# A nanobody against a Clostridiaceae oxidoreductase domain

A methionine on a helix sits at the heart of this site, with lysines to one side and a strand to the other. The target is the pyruvate/ketoisovalerate oxidoreductase catalytic domain-containing protein of Clostridiaceae bacterium BRH_c20a, and the binder is a 122-residue nanobody. All structures and binding outcomes here are computed, and none is measured.

Target: MASVALANYAMKKGLEVLGTETIGSAQRGGSVVSHMRISDKKIHSPLVPNGRADILIGFEPIEAVRNIHFLNPKGKFIINNYPVPTIFCNMGMEEYPSEEEILGALKARCAQGYVIGASEKAKEMGTLMMTNVIMLGALAGIEPFFEKQELERVIAKLLPKKVLEQNLLAYEVGYKMVTNSEANAVTA

Starting nanobody: QVQLQESGGGLVQAGGSLRLSCAASGNIFRVYIMGWYRQAPGKEREFVAGILINGDADYADSVKGRFTISRDNAKNTVYLQMNSLKPEDTAVYYCAVYAQLATPRGIGQMYWGQGTQVTVSS

Numbering runs sequentially along each chain, not by an antibody scheme. Initially, binder Ile33, Tyr37, Phe47 and Met110 surround target Met11. Among the binder's loops, CDR2 faces target Lys12, Lys157 and Leu158, while CDR3 reaches the target strand from Glu16 to Thr22. Each round mutates the current lead, the best binder so far, which changes only when a variant beats it.

Round 1. Aspartate 56 to glutamate, tyrosine 98 to proline and glycine 106 to glutamate are flagged by prediction as probably binding far more loosely than the current lead. Binder Asp56 had a salt bridge to target Lys157, and binder Tyr98 lay against target Ser3, Val4 and Ala7. The variant cannot be placed reliably. Proline may distort CDR3, but no mutation is isolated.

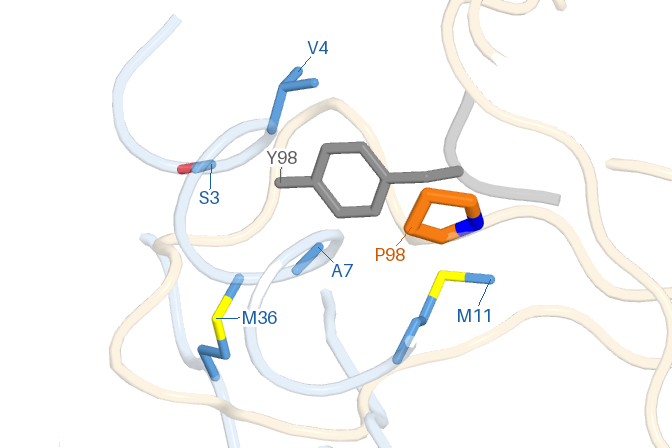
Tyrosine 98 to proline, overlaid on the earlier pose, with the old side chain gray, the new orange, and target residues including Ser3, Val4 and Ala7 blue. In every panel, a dashed line is a polar contact in that particular model; the text counts only contacts that most of the models share.

Round 2. For the binder carrying aspartate 58 to tyrosine, predicted association is strongly disfavored relative to the current lead. The aspartate paired with target Lys12 and Lys157, and no convincing complex emerges without it. A bulky neutral ring presumably cannot replace a small negative charge between lysines.

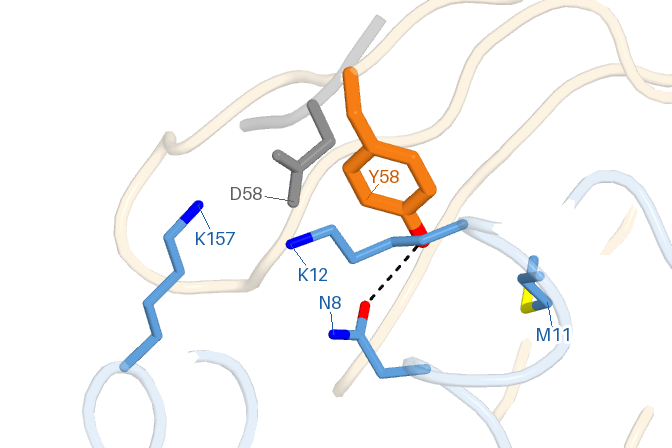
Aspartate 58 to tyrosine, with target Lys12 and Lys157.

Round 3. Glycine 108 to glutamate, compared with the current lead, is predicted to enhance affinity. Glycine made no lasting contact, whereas glutamate hydrogen-bonds to target Ser3 and pairs backbones with target Gly19. Binder Trp112 also gains a hydrogen bond to target Glu16. These gains apparently outweigh the like charge of nearby target Glu21, and the mutation is kept.

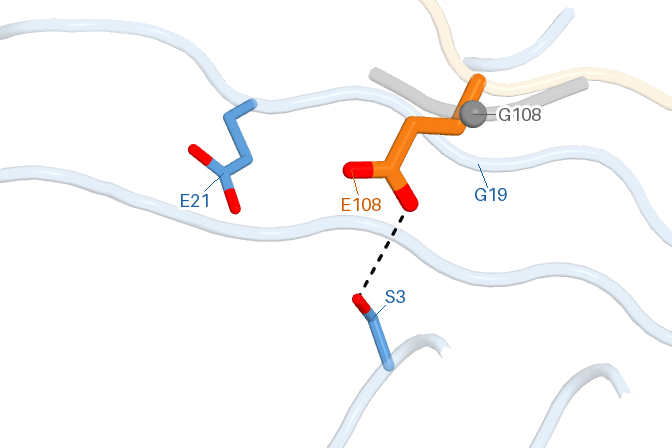
Glycine 108 to glutamate, with the old binder overlaid on the new pose, near target Ser3, Gly19 and Glu21.

Round 4. Tyrosine 98 to phenylalanine is probably indistinguishable from the current lead in predicted binding. The ring keeps target Ala7 but trades target Met11 and Val17 for Ser3 and Val4, and binder Glu108 loses its backbone pairing. The hydroxyl seems dispensable, but tyrosine stays.

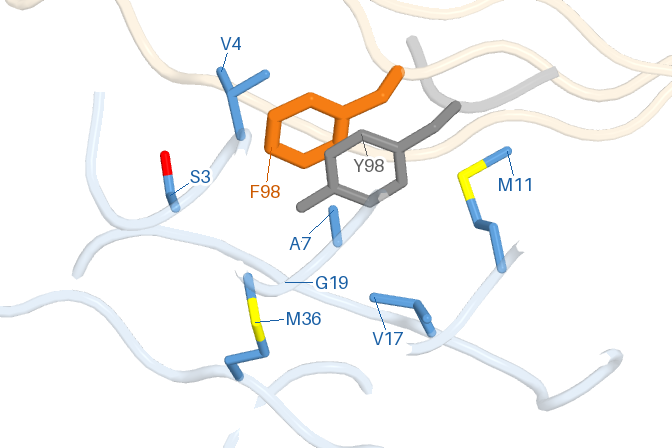
Tyrosine 98 to phenylalanine, with target Val4, Ala7, Met11 and Val17.

Round 5. With leucine 52 to histidine, modelled association is heavily disfavored relative to the current lead. Leucine nestled against target Asn8, Lys157 and Leu158, and the variant finds no dependable placement. A polar ring probably suits this partly greasy patch poorly.

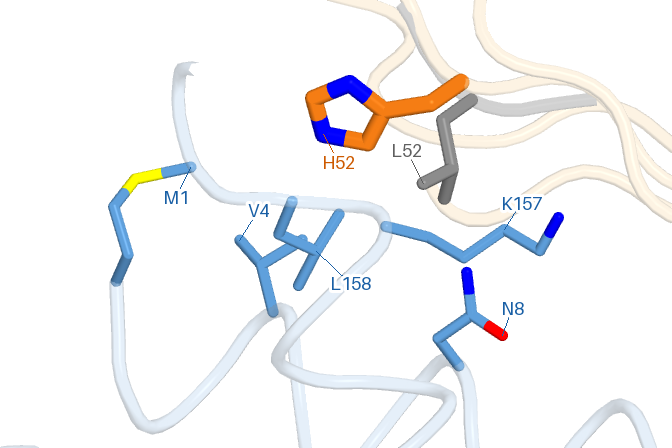
Leucine 52 to histidine, with target Asn8, Lys157 and Leu158.

Round 6. Aspartate 56 to asparagine and glutamate 108 to glutamine are predicted to enhance affinity over the current lead. Binder Asn56 exchanges the salt bridge with target Lys157 for a hydrogen bond to its backbone. Binder Gln108 stays paired with target Gly19, losing both the bond to target Ser3 and the like charge near target Glu21. Either mutation could be responsible, and both carry forward.

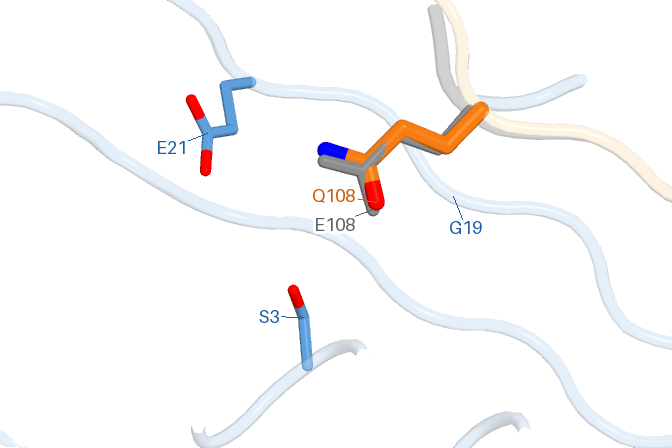
Glutamate 108 to glutamine, with target Ser3, Gly19 and Glu21.

Round 7. Aspartate 58 to glutamine and isoleucine 107 to histidine are flagged as probably much looser in computed binding than the current lead. Glutamine hydrogen-bonds to target Asn8 and histidine to target Thr20, but the salt bridges to target Lys12 and Lys157 vanish. Lost charge is the likely cost, consistent with round 2.

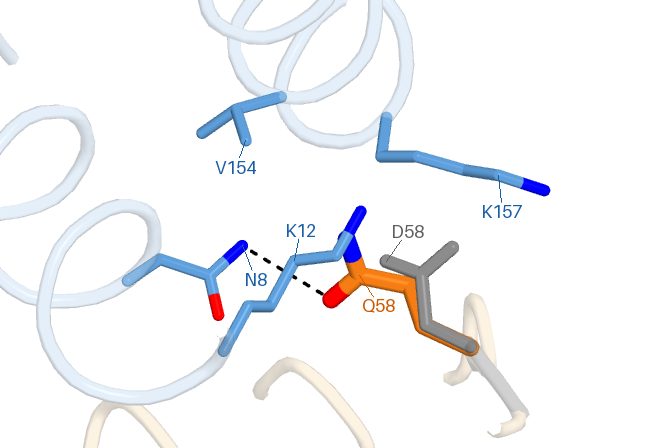
Aspartate 58 to glutamine, with target Asn8, Lys12 and Lys157.

Round 8. For the binder carrying isoleucine 33 to valine and aspartate 58 to glycine, predicted association falls far below the current lead's. Isoleucine covered target Val4, Ala7, Asn8 and Met11, and no trustworthy structure shows what valine does. Losing the aspartate could alone explain the drop.

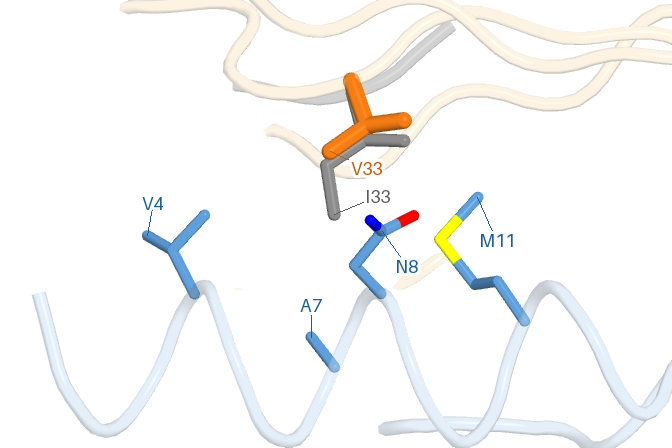
Isoleucine 33 to valine, overlaid on the earlier pose, with target Val4, Ala7, Asn8 and Met11.

Round 9. Leucine 52 to isoleucine and asparagine 54 to leucine, compared with the current lead, are predicted to reduce affinity sharply. Isoleucine keeps target Leu158 but loses Asn8 and Lys157, while the side chain of binder Leu54 cannot hydrogen-bond to the target's Lys157 backbone as asparagine did. Both shape and polarity may matter.

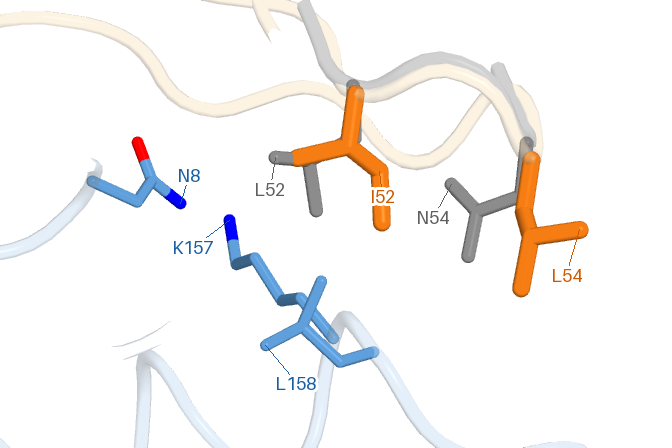
Leucine 52 to isoleucine and asparagine 54 to leucine, with target Asn8, Lys157 and Leu158.

Round 10. Glycine 106 to arginine, glutamine 108 to glutamate and methionine 110 to valine probably give tighter modelled binding than the current lead. Where glycine had no stable contact, arginine rests against target Glu21, and its backbone bonds to target Thr20 and Glu21. Binder Glu108 and Val110 preserve backbone pairing with target Gly19 and Val17, and valine still touches target Met11. The longer pairing plausibly outweighs losses such as binder Arg45's salt bridge to target Glu16. All three are kept and share the credit.

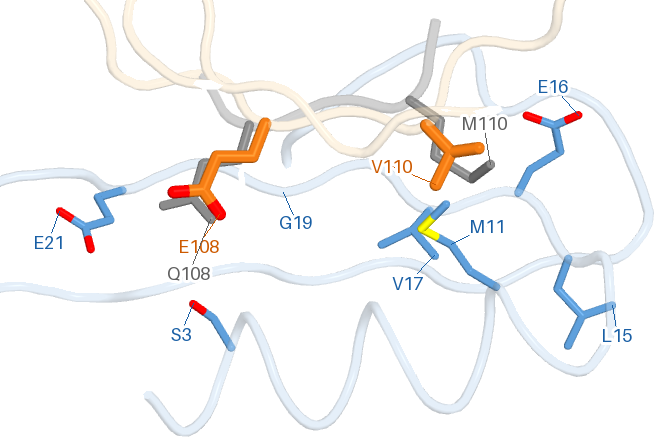
Methionine 110 to valine and glutamine 108 to glutamate, with target Met11, Val17 and Gly19.

Round 11. With arginine 106 to leucine and glutamine 109 to tryptophan, computed association is strongly disfavored relative to the current lead. Leucine retains the backbone bonds but no longer rests on target Glu21, while tryptophan keeps target Leu18 and adds Ile43. Lost positive charge or added bulk could be at fault.

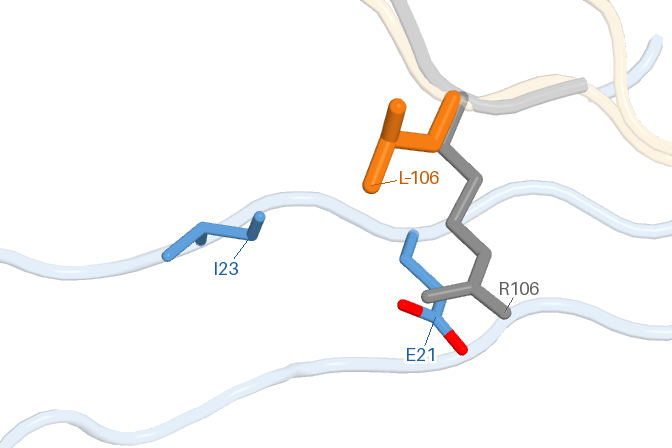
Arginine 106 to leucine, with target Glu21 and Ile23.

Round 12. Valine 110 to tryptophan is predicted to reduce affinity greatly against the current lead. Tryptophan reaches target Ala7, but backbone pairing with target Val17 disappears, and binder Ile33 loses target Ala7 and Met11. The large ring seems to wedge the surfaces apart.

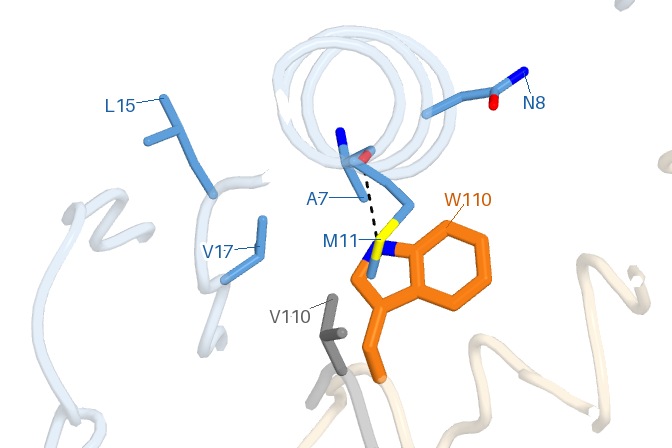
Valine 110 to tryptophan, with target Ala7, Met11 and Val17.

Round 13. Leucine 52 to phenylalanine, aspartate 58 to tryptophan and valine 110 to glycine are flagged as probably far looser in predicted binding than the current lead. The original side chains engaged target Leu158, Lys12 and Met11, respectively. With no credible complex for the variant, the blame cannot be divided.

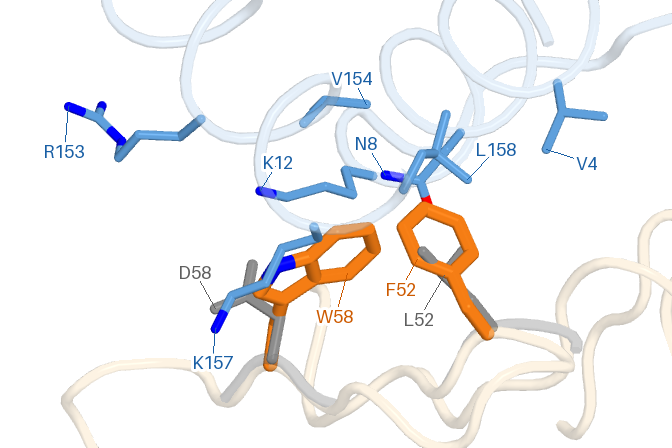
Leucine 52 to phenylalanine and aspartate 58 to tryptophan, with target Lys12, Lys157 and Leu158.

Round 14. For the binder carrying alanine 96 to valine, predicted association is disfavored relative to the current lead. Alanine only grazed target Met11, whereas valine presses against it. Binder Tyr37 loses its packing there and bonds to the backbone of target Lys12 and Gly14, suggesting that valine displaces a useful neighbor.

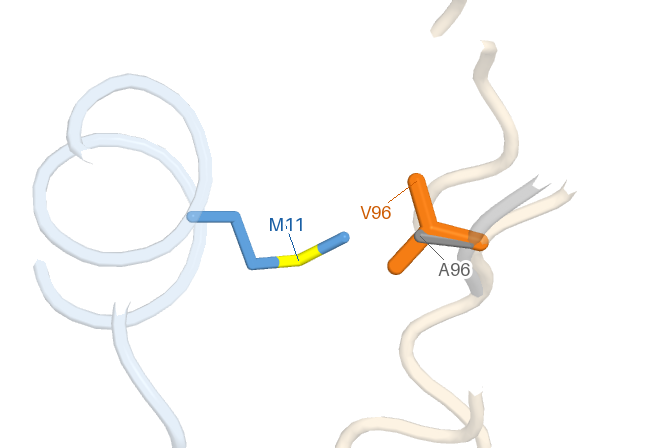
Alanine 96 to valine, with target Met11.

Round 15. Tyrosine 98 to phenylalanine, now tried on the updated lead, is predicted to preserve affinity. The ring holds target Ala7 and Val17 but lets go of Met11. Again the hydroxyl appears to matter little, and tyrosine remains.

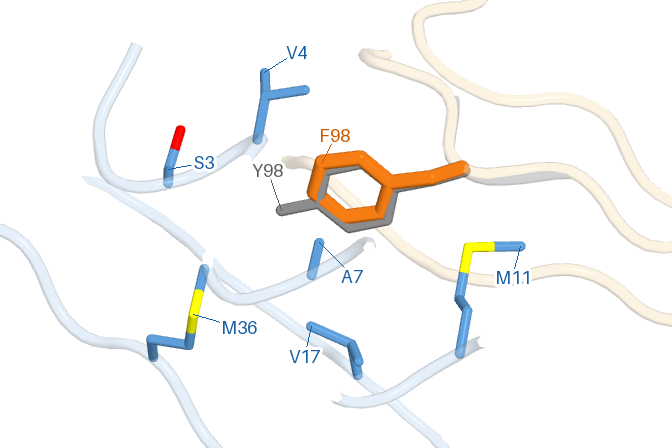
Tyrosine 98 to phenylalanine, with target Ala7, Met11 and Val17.

Round 16. Aspartate 58 to valine and tyrosine 98 to phenylalanine probably leave modelled binding much looser than the current lead's. No reliable arrangement is found. Since phenylalanine alone is tolerated in this same lead, the loss points to valine, which cannot form the salt bridge to target Lys12.

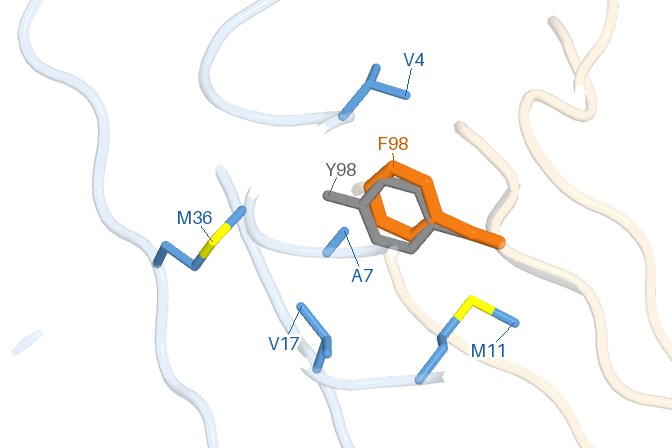
Tyrosine 98 to phenylalanine, overlaid on the earlier pose, with target Ala7, Met11 and Val17.

Round 17. With alanine 57 to valine and arginine 105 to asparagine, expected association is on par with the current lead. Valine keeps the backbone bond to target Lys157. Asparagine's backbone bonds to target Thr20 and Glu21, which the old arginine only brushed, but binder Arg106 loses its bond to that threonine. The exchange seems to balance, and neither mutation is kept.

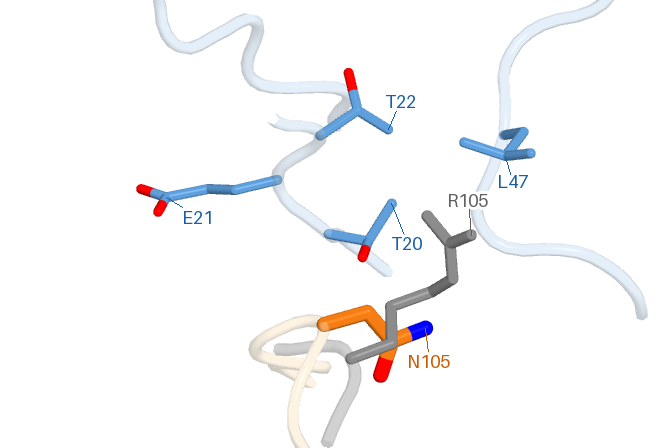
Arginine 105 to asparagine, with target Thr20, Glu21 and Thr22.

Round 18. Asparagine 56 to aspartate and arginine 106 to glycine, compared with the current lead, are predicted to reduce affinity steeply. Aspartate regains the salt bridge to target Lys157 but gives up the bond to its backbone, and glycine loses the bonds to target Thr20 and Glu21. A floppier CDR3 may contribute, though the two reversions are not separated.

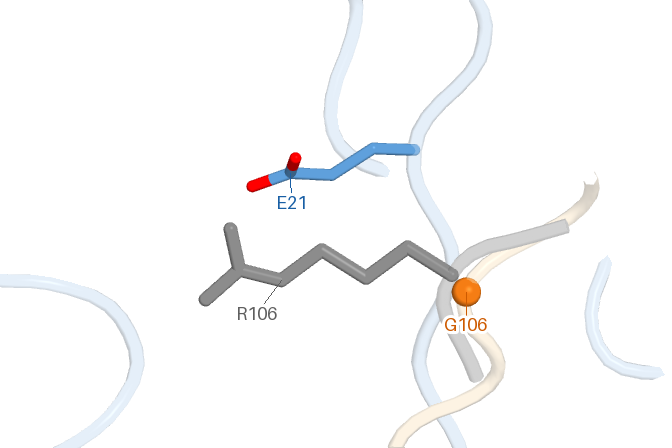
Arginine 106 to glycine, with target Glu21.

The best design overall comes from round 10: QVQLQESGGGLVQAGGSLRLSCAASGNIFRVYIMGWYRQAPGKEREFVAGILINGNADYADSVKGRFTISRDNAKNTVYLQMNSLKPEDTAVYYCAVYAQLATPRRIEQVYWGQGTQVTVSS

It differs from the start by aspartate 56 to asparagine, glycine 106 to arginine, glycine 108 to glutamate and methionine 110 to valine. Its predicted binding is far better than the starting nanobody's, with moderate confidence in the interface.

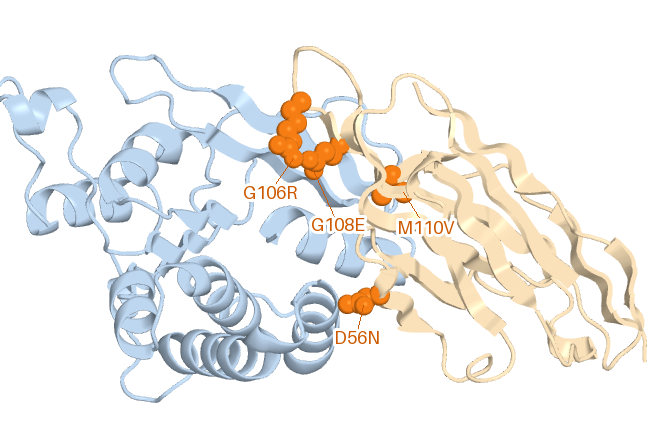
The final complex, with the target pale blue, the binder pale orange and side chains changed from the start as orange spheres.

Against this target, the predictions favor a CDR3 whose backbone pairs with target Val17, Gly19 and Glu21 through binder positions 110, 108 and 106. Valine or methionine serves at 110 and glutamate or glutamine at 108. Arginine appears preferred at 106, though it is never tested alone. Around target Met11 and its helix, they favor snug hydrophobic packing from binder Ile33 and Tyr37, tyrosine or phenylalanine at 98, and a small alanine at 96.

Facing the target's lysines, the favored binder keeps a negative Asp58, since every variant replacing it fares far worse. It also has Leu52 against target Leu158, with Asn54 and Asn56 bonding to the backbone of target Lys157. The predictions argue against removing the charge at binder position 58, replacing the leucine at 52, or crowding positions 96 and 110, where a new contact can cost more than it brings.